Reading a nanobody interface on a Clostridium endoglucanase, mutation by mutation

The target is an endoglucanase from Clostridium, an enzyme class that cuts cellulose chains; the sequence used here may be only one domain.

Target sequence: MCIDVICAAFLHISHLDDFDISFLKEYLNIETNQIVENIITIMGASCRIQYRNIISNYLSSDNQNIVDAAEEALETLDFMVQQKER

The site combines helices with a loop. Target residues Leu11, Ile13, Ala45, Phe79 and Met80 offer nonpolar surface, Ser14 offers a small polar spot, and Glu37, Glu72 and Glu75 bring negative charge. The binder is a nanobody, numbered sequentially along its chain.

Starting binder sequence: QVQLQESGGGLVQAGGSLRLSCAASGNDFRYYNMGWYRQAPGKERELVASILITGRTNYADSVKGRFTISRDNAKNTVYLQMNSLKPEDTAVYYCAAVSILVLASRRKDEGYISYWGQGTQVTVSS

Computed backbone of the complex, before any changes:
């Protein structure tokens, strides 16, 4: 399944609720940078703290687009988790 | 489903100020990054300003220092404060919502905009 098609399907979905996204971890070993950016963004928007360490590993990537995606994803994740705990 | 309604447009003299508001209906406003776009006659629609759910903002170079975007999640509203207006700012201004699931590099692409408002006319006279 093309990961870009998954992102298009999310245009009108505001949040993931309890939808299991753990299968996305299998695609992080794919060398396509765009796929990695998409997965990191989804994990950041998940409000699931278990993905924080995975996202953080990409802060040291050689690809600046991946670094930027990881920084924003961490910011979004931390914000959403803190709002949920309020 | 989110519906967006802009208000606050109008006619103003150059150097003046306007404040646009965009009211969102629906339960999910806090899951959308928001933006203001504008379209002048005969031109393509362009991003003016955006604001993430975290409060981080971004501006087009042509409006930096003059426009300020803000959001009030409790009121489901996003604002655009426009100061030092120029005739070149004359356009229809649109509120736009982008799911936080859409990656940053896609957000300027209108095909990835989740919802659009109807638009509000801003006219800046000399």
């Amino acid at each position: 399944m093309c990961i870009d098609v998954i992102c298009a399907a999310f245009l009108h979905i505001s949040h993931l609720d309890d939808f299991d996204i753990s299968f996305l971890k299998e695609y992080l070993n794919i060398e396509t940078n765009q796929i990695v950016e998409n997965i990191i963004t989804i994990m950041g928007a998940s409000c699931r703290i278990q993905y924080r360490n995975i996202i953080s590993n990409y802060l040291s990537s050689d690809n600046q687009n991946i670094v930027d995606a990881a920084e924003e994803a961490l910011e979004t994740l931390d914000f959403m988790v803190q709002q949920k705990e309020r | 489903q989110v519906q967006l309604q802009e208000s606050g447009g109008g006619l103003v003299q150059a150097g003046g100020s306007l404040r646009l508001s965009c009211a969102a209906s629906g339960n999910d406003f806090r899951y959308y990054n928001m933006g203001w776009y504008r379209q002048a006659p005969g031109k393509e629609r362009e991003l003016v300003a955006s604001i993430l759910i975290t409060g981080r903002t971004n501006y087009a170079d042509s409006v930096k220092g003059r426009f300020t975007i803000s959001r009030d999640n409790a009121k489901n509203t996003v604002y655009l404060q426009m100061n030092s207006l120029k005739p070149e700012d004359t356009a229809v201004y649109y509120c736009a919502a982008v799911s936080i699931l859409v990656l940053a590099s896609r957000r300027k692409d209108e095909g990835y905009i989740s919802y659009w408002g109807q638009g509000t006319q801003v006219t800046v006279s000399s």

Every structure and outcome below is computed by a prediction model, and none has been confirmed by experiment. Each trial mutates the incumbent, the best design so far.

1. Trial 1 is V102T + S114E, both in CDR3. In the incumbent, binder Val102 lightly touches target Leu11 and Thr41, while the Ser114 side chain hydrogen-bonds to the backbone of Leu11. Here's what the pair does to this binder: it lowers predicted affinity by a large margin, and the incumbent stays. The model finds no reliable placement for the variant, so no new contacts can be read. Placing polar and charged groups beside Leu11 may be part of the problem.

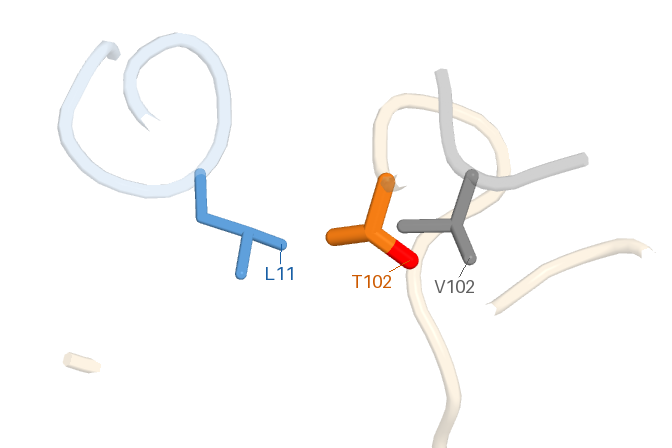
V102T beside target Leu11, with the old side chain in gray, the new one in orange and the target in blue. Throughout, dashed lines are the polar contacts of just the one model drawn; the description keeps to bonds found in a majority of the models.

2. Trial 2 is R56G + Y112I. Arg56, in CDR2, forms a salt bridge with target Glu75, and Tyr112, in CDR3, packs against Leu11. It is the R56G + Y112I variant whose binding is assessed here, and that binding is predicted to be far weaker than the incumbent's, which is kept. Again the pose is unreliable. Glycine has no side chain to pair with Glu75 and isoleucine has no aromatic ring, so either loss could contribute.

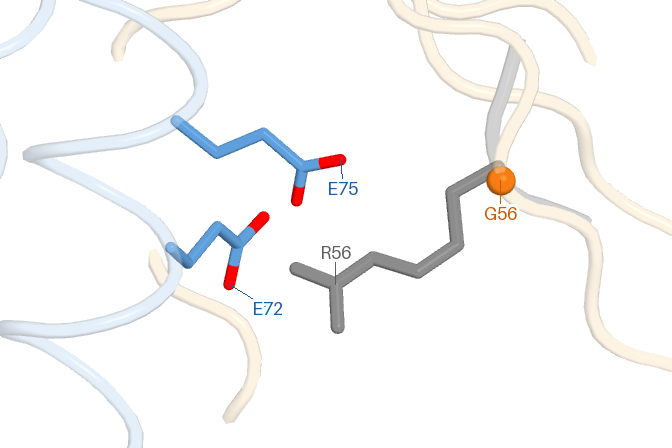
R56G near target residues Glu72 and Glu75.

3. Trial 3 is D28L + I53V. Asp28, in CDR1, hydrogen-bonds to and packs on target Ser14; Ile53, in CDR2, packs on Phe79 and Met80. With D28L + I53V in place, predicted binding falls, and the incumbent stays. Leu28 makes only slight contact with His15, and Val53 only grazes Thr76, Phe79 and Met80. Binder Tyr31 gains a hydrogen bond to Asp17, which evidently does not compensate. The likely reason is that leucine cannot hydrogen-bond through its side chain and valine is smaller than isoleucine.

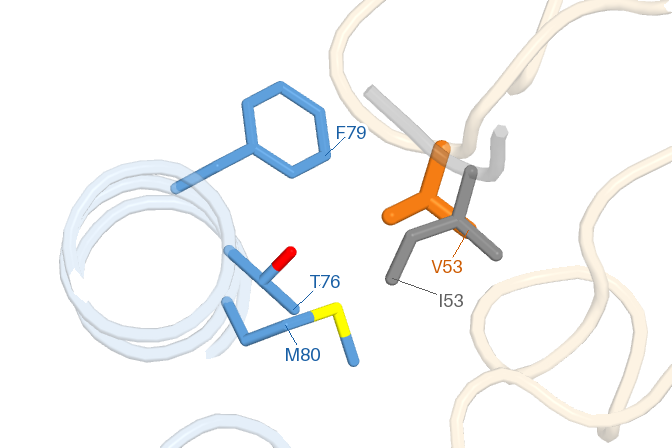
I53V facing target residues Thr76, Phe79 and Met80.

4. Trial 4 is S99T + A104F, both in CDR3. The Ser99 side chain hydrogen-bonds to the backbone of target Ile13, and Ala104 lightly touches Glu72. S99T + A104F against the incumbent: weaker, by the model's estimate, so the incumbent stays. Thr99 now hydrogen-bonds to the backbone of Leu11, while Phe104 finds no lasting partner. Nearby, Val102 packs on Leu11, and Leu103 and Ser105 both engage Glu72, but Leu103 leaves Glu37 and Asn38, and Arg107 loses its salt bridge with Glu72. A bulky ring without a partner may be what disturbs the loop.

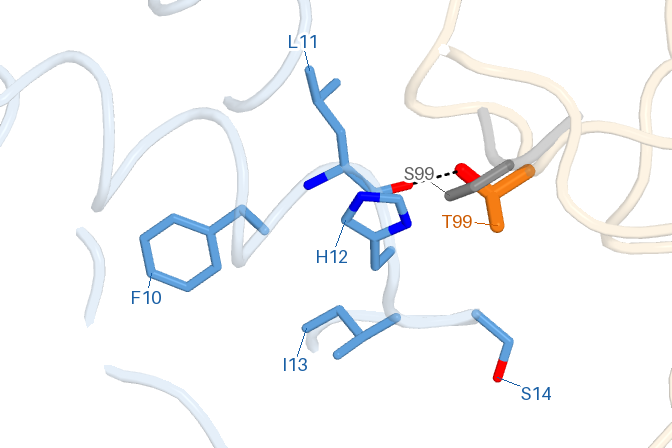
S99T near target residues Phe10, Leu11, His12, Ile13 and Ser14.

5. Trial 5 is R106H, a single mutation in CDR3. Arg106 forms a salt bridge with target Asp4. Here's what R106H does to this binder: it leaves predicted affinity about the same, and the incumbent is retained. His106 hydrogen-bonds to Gln34 instead, while binder Thr54 loses its hydrogen bond to Glu75. One polar contact has probably stood in for another.

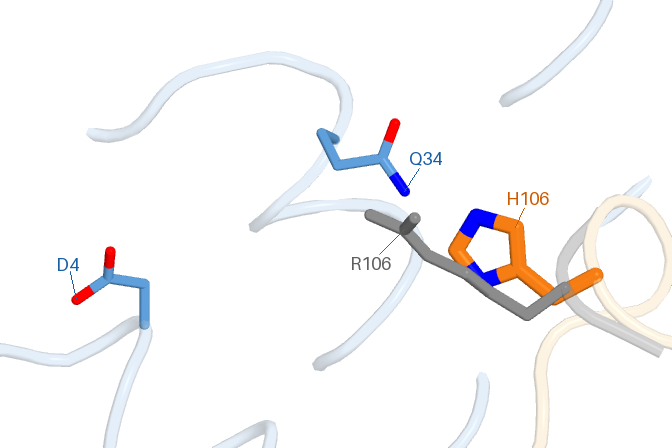
R106H between target residues Asp4 and Gln34.

6. Trial 6 is D28F + R107N. Asp28 hydrogen-bonds to and packs on target Ser14, and Arg107 forms a salt bridge with Glu72. It is the D28F + R107N variant whose binding is assessed here, and that binding is predicted to be far stronger than the incumbent's, so this variant becomes the new incumbent. Phe28 still packs on Ser14, but Asn107 has no steady partner. Elsewhere, Leu103 trades Glu37 and Asn38 for Ala69, the Ala104 backbone hydrogen-bonds to Glu72, and the Arg106 side chain hydrogen-bonds to the backbone of Gln34. The direct contacts do not explain so large a gain; the resettled CDR3 may, and the two mutations cannot be separated.

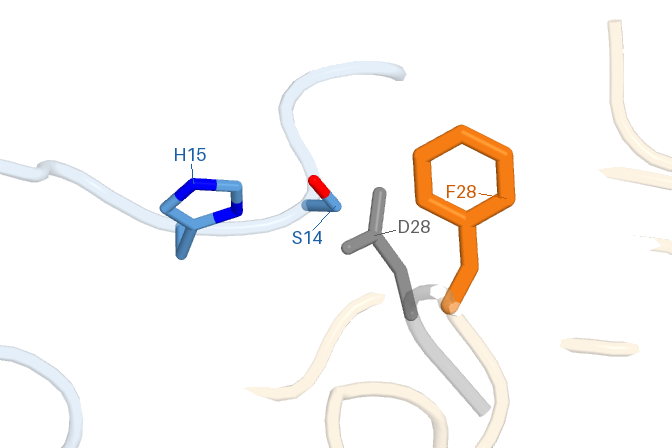
D28F beside target residues Ser14 and His15.

7. Trial 7 is I53H + V102T. Ile53 packs on target Phe79, and Val102 packs on Leu11. With I53H + V102T in place, predicted binding falls steeply, and the incumbent stays. No dependable pose emerges, so the contacts cannot say why. Both mutations put a more polar side chain against a nonpolar one, which is a plausible cause.

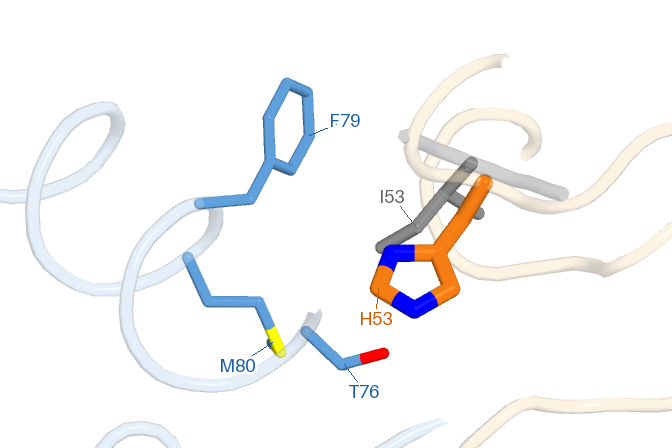
I53H laid onto the earlier design's pose, near target residues Thr76, Phe79 and Met80.

8. Trial 8 is Y112L alone. Tyr112 packs on target Leu11 and hydrogen-bonds to Gln34. Y112L against the incumbent: far weaker in the model, so the incumbent stays. Leu112 keeps only a faint touch on Leu11. Leucine is nonpolar too, so the loss probably reflects the missing ring and hydroxyl group.

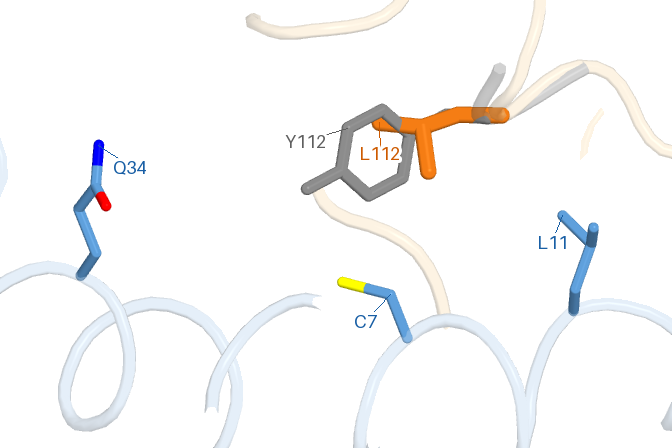
Y112L near target residues Cys7, Leu11 and Gln34.

9. Trial 9 is Y31M + S114D. Tyr31, in CDR1, packs on target Ser14, His15 and Met80; the Ser114 side chain hydrogen-bonds to the backbone of Leu11. Here's what the pair does to this binder: it lowers predicted affinity greatly, and the incumbent is kept. Met31 holds His15 and Met80 but not Ser14, and Asp114 just reaches His12. Leu101 gains Ser14 but loses Ile42, Phe28 lets go of Ser14, and Leu103 lets go of Thr41. The lost hydrogen bond at 114 may matter, though the pair cannot be untangled.

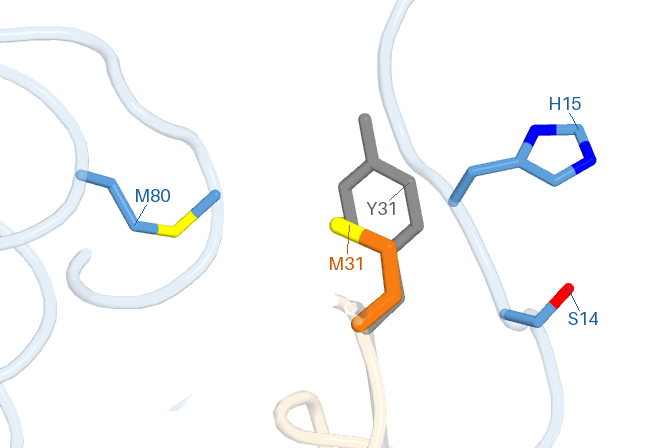
Y31M against target residues Ser14, His15 and Met80.

10. Trial 10 is L103P alone, in CDR3. Leu103 packs on target Thr41 and Ala69. It is the L103P variant whose binding is assessed here, and that binding is predicted to be stronger than the incumbent's, so L103P is carried forward. Pro103 packs on Glu37, Asn38 and Thr41. Next to it, Ala104 packs on Asp68 and Glu72, and Ser105 hydrogen-bonds to Glu37. In exchange, Phe28 leaves Ser14, and the hydrogen bonds from the Ala104 backbone to Glu72 and from Arg106 to the Gln34 backbone disappear. Proline's rigidity may help hold the loop in this arrangement.

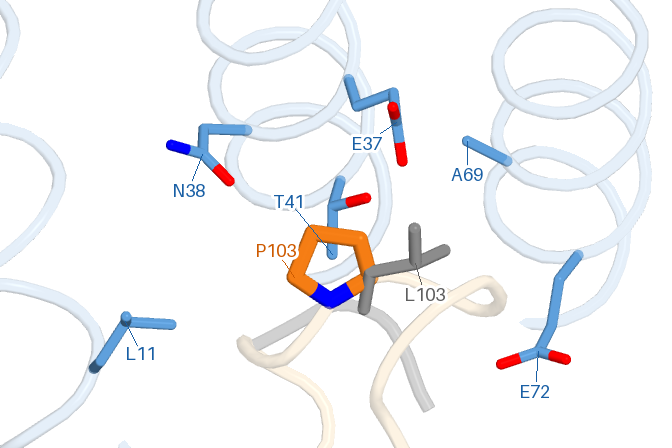
L103P among target residues Leu11, Glu37, Asn38, Thr41, Ala69 and Glu72.

11. Trial 11 is Y31V + L101V. Tyr31 packs on target Ser14, His15 and Met80; Leu101 packs on Phe10, Ile13, Leu16, Ile42 and Ala45. With Y31V + L101V in place, predicted binding falls, and the incumbent stays. Val31 keeps only Ser14, and Val101 only Phe10 and Leu16. Arg106 gains a salt bridge with Glu37, but Thr54 loses its hydrogen bond to Glu75, Pro103 loses Asn38 and Ala104 loses Asp68. Two smaller side chains probably cover too little nonpolar surface.

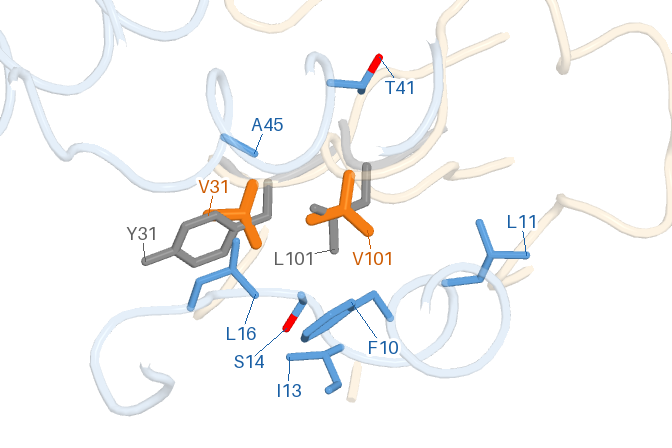
L101V and Y31V near target residues Phe10, Leu11, Ile13, Ser14, Leu16, Thr41 and Ala45.

12. Trial 12 is I100N + V102L. Ile100 packs on target Ala45 and Met80, and Val102 packs on Leu11. I100N + V102L against the incumbent: far weaker, as modelled, so the incumbent stays. Asn100 and Leu102 make only loose contacts. Arg106 gains a salt bridge with Glu37 and Ser114 a hydrogen bond to the backbone of Leu11, yet Leu101 loses Ile42, and Ala104 loses Asp68 and Glu72. Polar asparagine is likely a poor match for Ala45 and Met80.

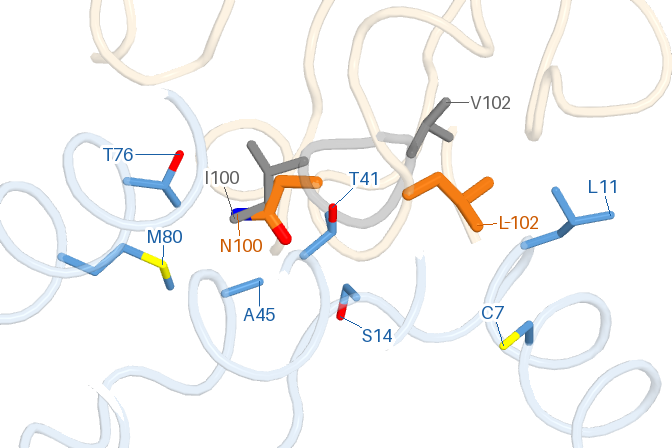
I100N and V102L near target residues Cys7, Leu11, Ser14, Thr41, Ala45, Thr76 and Met80.

13. Trial 13 is F28D + R106L. Phe28 packs on target His15; Arg106 packs on Gln34 and hydrogen-bonds to Asn38. Here's what the pair does to this binder: it raises predicted affinity, and the variant becomes the incumbent. Asp28 again hydrogen-bonds to and packs on Ser14, while Leu106 scarcely meets Gln34 and Pro103 gives up Asn38. The regained polar contact at Ser14 may help, but the share due to each mutation is unknown.

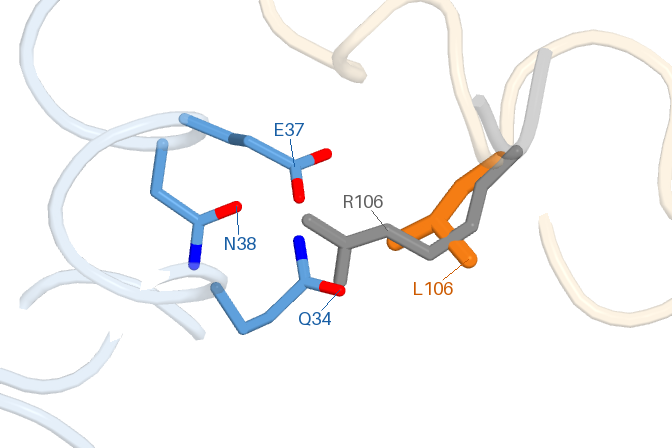
R106L near target residues Gln34, Glu37 and Asn38.

14. Trial 14 is Y32R + A104G. Tyr32, in CDR1, packs on target Ser14, and Ala104 packs on Asp68 and Glu72. It is the Y32R + A104G variant whose binding is assessed here, and that binding is predicted to be far weaker than the incumbent's, which stays. With no trustworthy pose, the contacts give no explanation; glycine's added flexibility in CDR3 is one possibility.

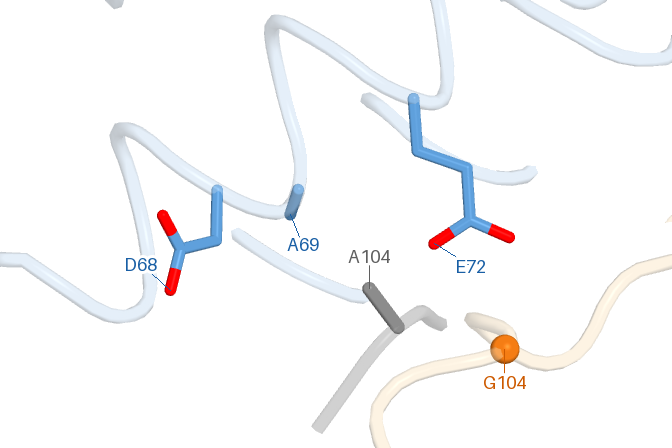
A104G near target residues Asp68, Ala69 and Glu72.

15. Trial 15 is D28L alone. Asp28 hydrogen-bonds to and packs on target Ser14. With D28L in place, predicted binding falls, and the incumbent stays. Leu28 merely brushes Ser14. Ile53 gains packing on Met80, but Ser99 loses its hydrogen bond to the backbone of Ile13. Leucine's side chain cannot replace the polar contact, the likely cause.

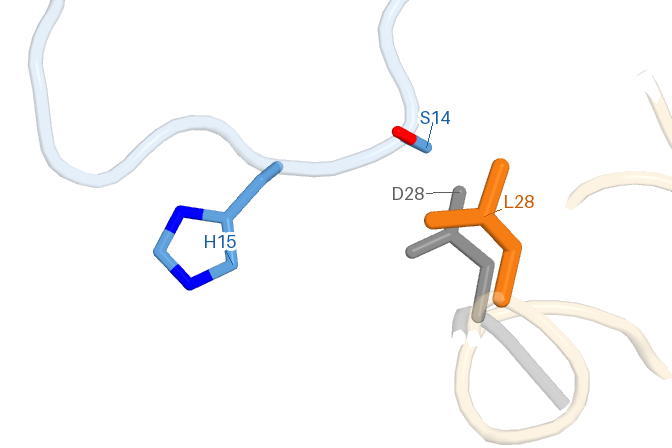
D28L beside target residues Ser14 and His15.

16. Trial 16 is S105T alone, in CDR3. Ser105 hydrogen-bonds to target Glu37 and packs on Asn65. S105T against the incumbent: far weaker, according to the model, so the incumbent stays. Thr105 keeps both contacts, but Pro103 loses Glu37, and Ala104 loses Asp68 and Glu72. The extra methyl group may crowd the loop.

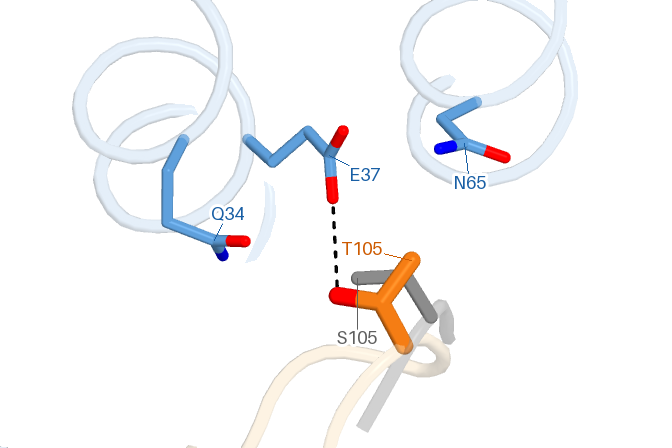
S105T near target residues Gln34, Glu37 and Asn65.

17. Trial 17 is S105R alone. Ser105 has the same contacts as before, a hydrogen bond to target Glu37 and packing on Asn65. Here's what S105R does to this binder: it lowers predicted affinity by a wide margin, and the incumbent stays. Arg105 packs on both residues and adds a salt bridge with Glu37, yet Thr54 loses its hydrogen bond to Glu75, and Ala104 loses Asp68 and Glu72. Arginine's size probably costs the loop more than its charge returns.

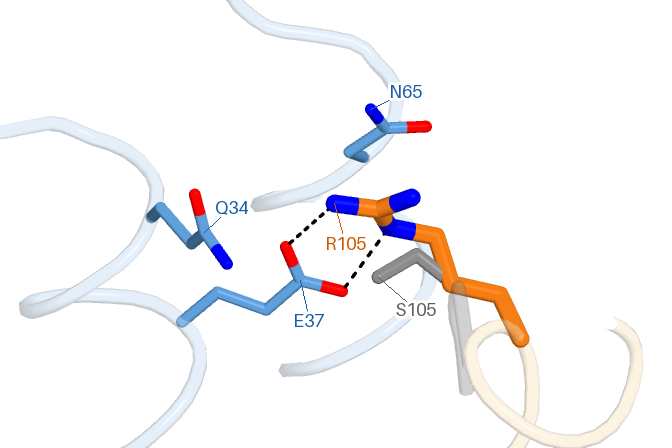
S105R near target residues Gln34, Glu37 and Asn65.

The overall best is therefore the variant from trial 13. It differs from the start by L103P, R106L and R107N, with Asp28 restored, and its predicted affinity is far higher than the start's.

Final binder sequence: QVQLQESGGGLVQAGGSLRLSCAASGNDFRYYNMGWYRQAPGKERELVASILITGRTNYADSVKGRFTISRDNAKNTVYLQMNSLKPEDTAVYYCAAVSILVPASLNKDEGYISYWGQGTQVTVSS

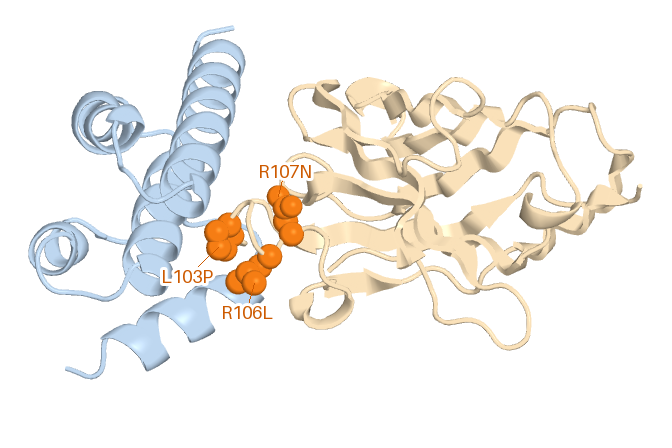
The whole final complex, with the target in pale blue, the binder in pale orange and the side chains changed from the start as orange spheres.

What does this target want from a binder? The predictions favor nonpolar side chains at binder positions 53, 100, 101 and 102, facing Phe79, Met80, Ala45, Ile13 and Leu11. Size appears to matter as well as polarity, though every test there came in a pair. The clearest lessons come from single mutations. Tyrosine is favored over leucine at 112, proline over leucine at 103, and serine over threonine or arginine at 105, where bulk seems costly. At 28, aspartate beside Ser14 is favored over leucine; its standing against phenylalanine is unsettled, since both arrived in winning pairs.

Tyr31, Tyr32, Arg56, Ser99, Ala104 and Ser114 look worth keeping, but more tentatively, because their replacements were always tested in company. Positions 106 and 107 tolerate losing arginine in the model. The target's acidic residues thus do not reward every added positive charge: a new salt bridge helps little if neighboring CDR3 contacts are lost.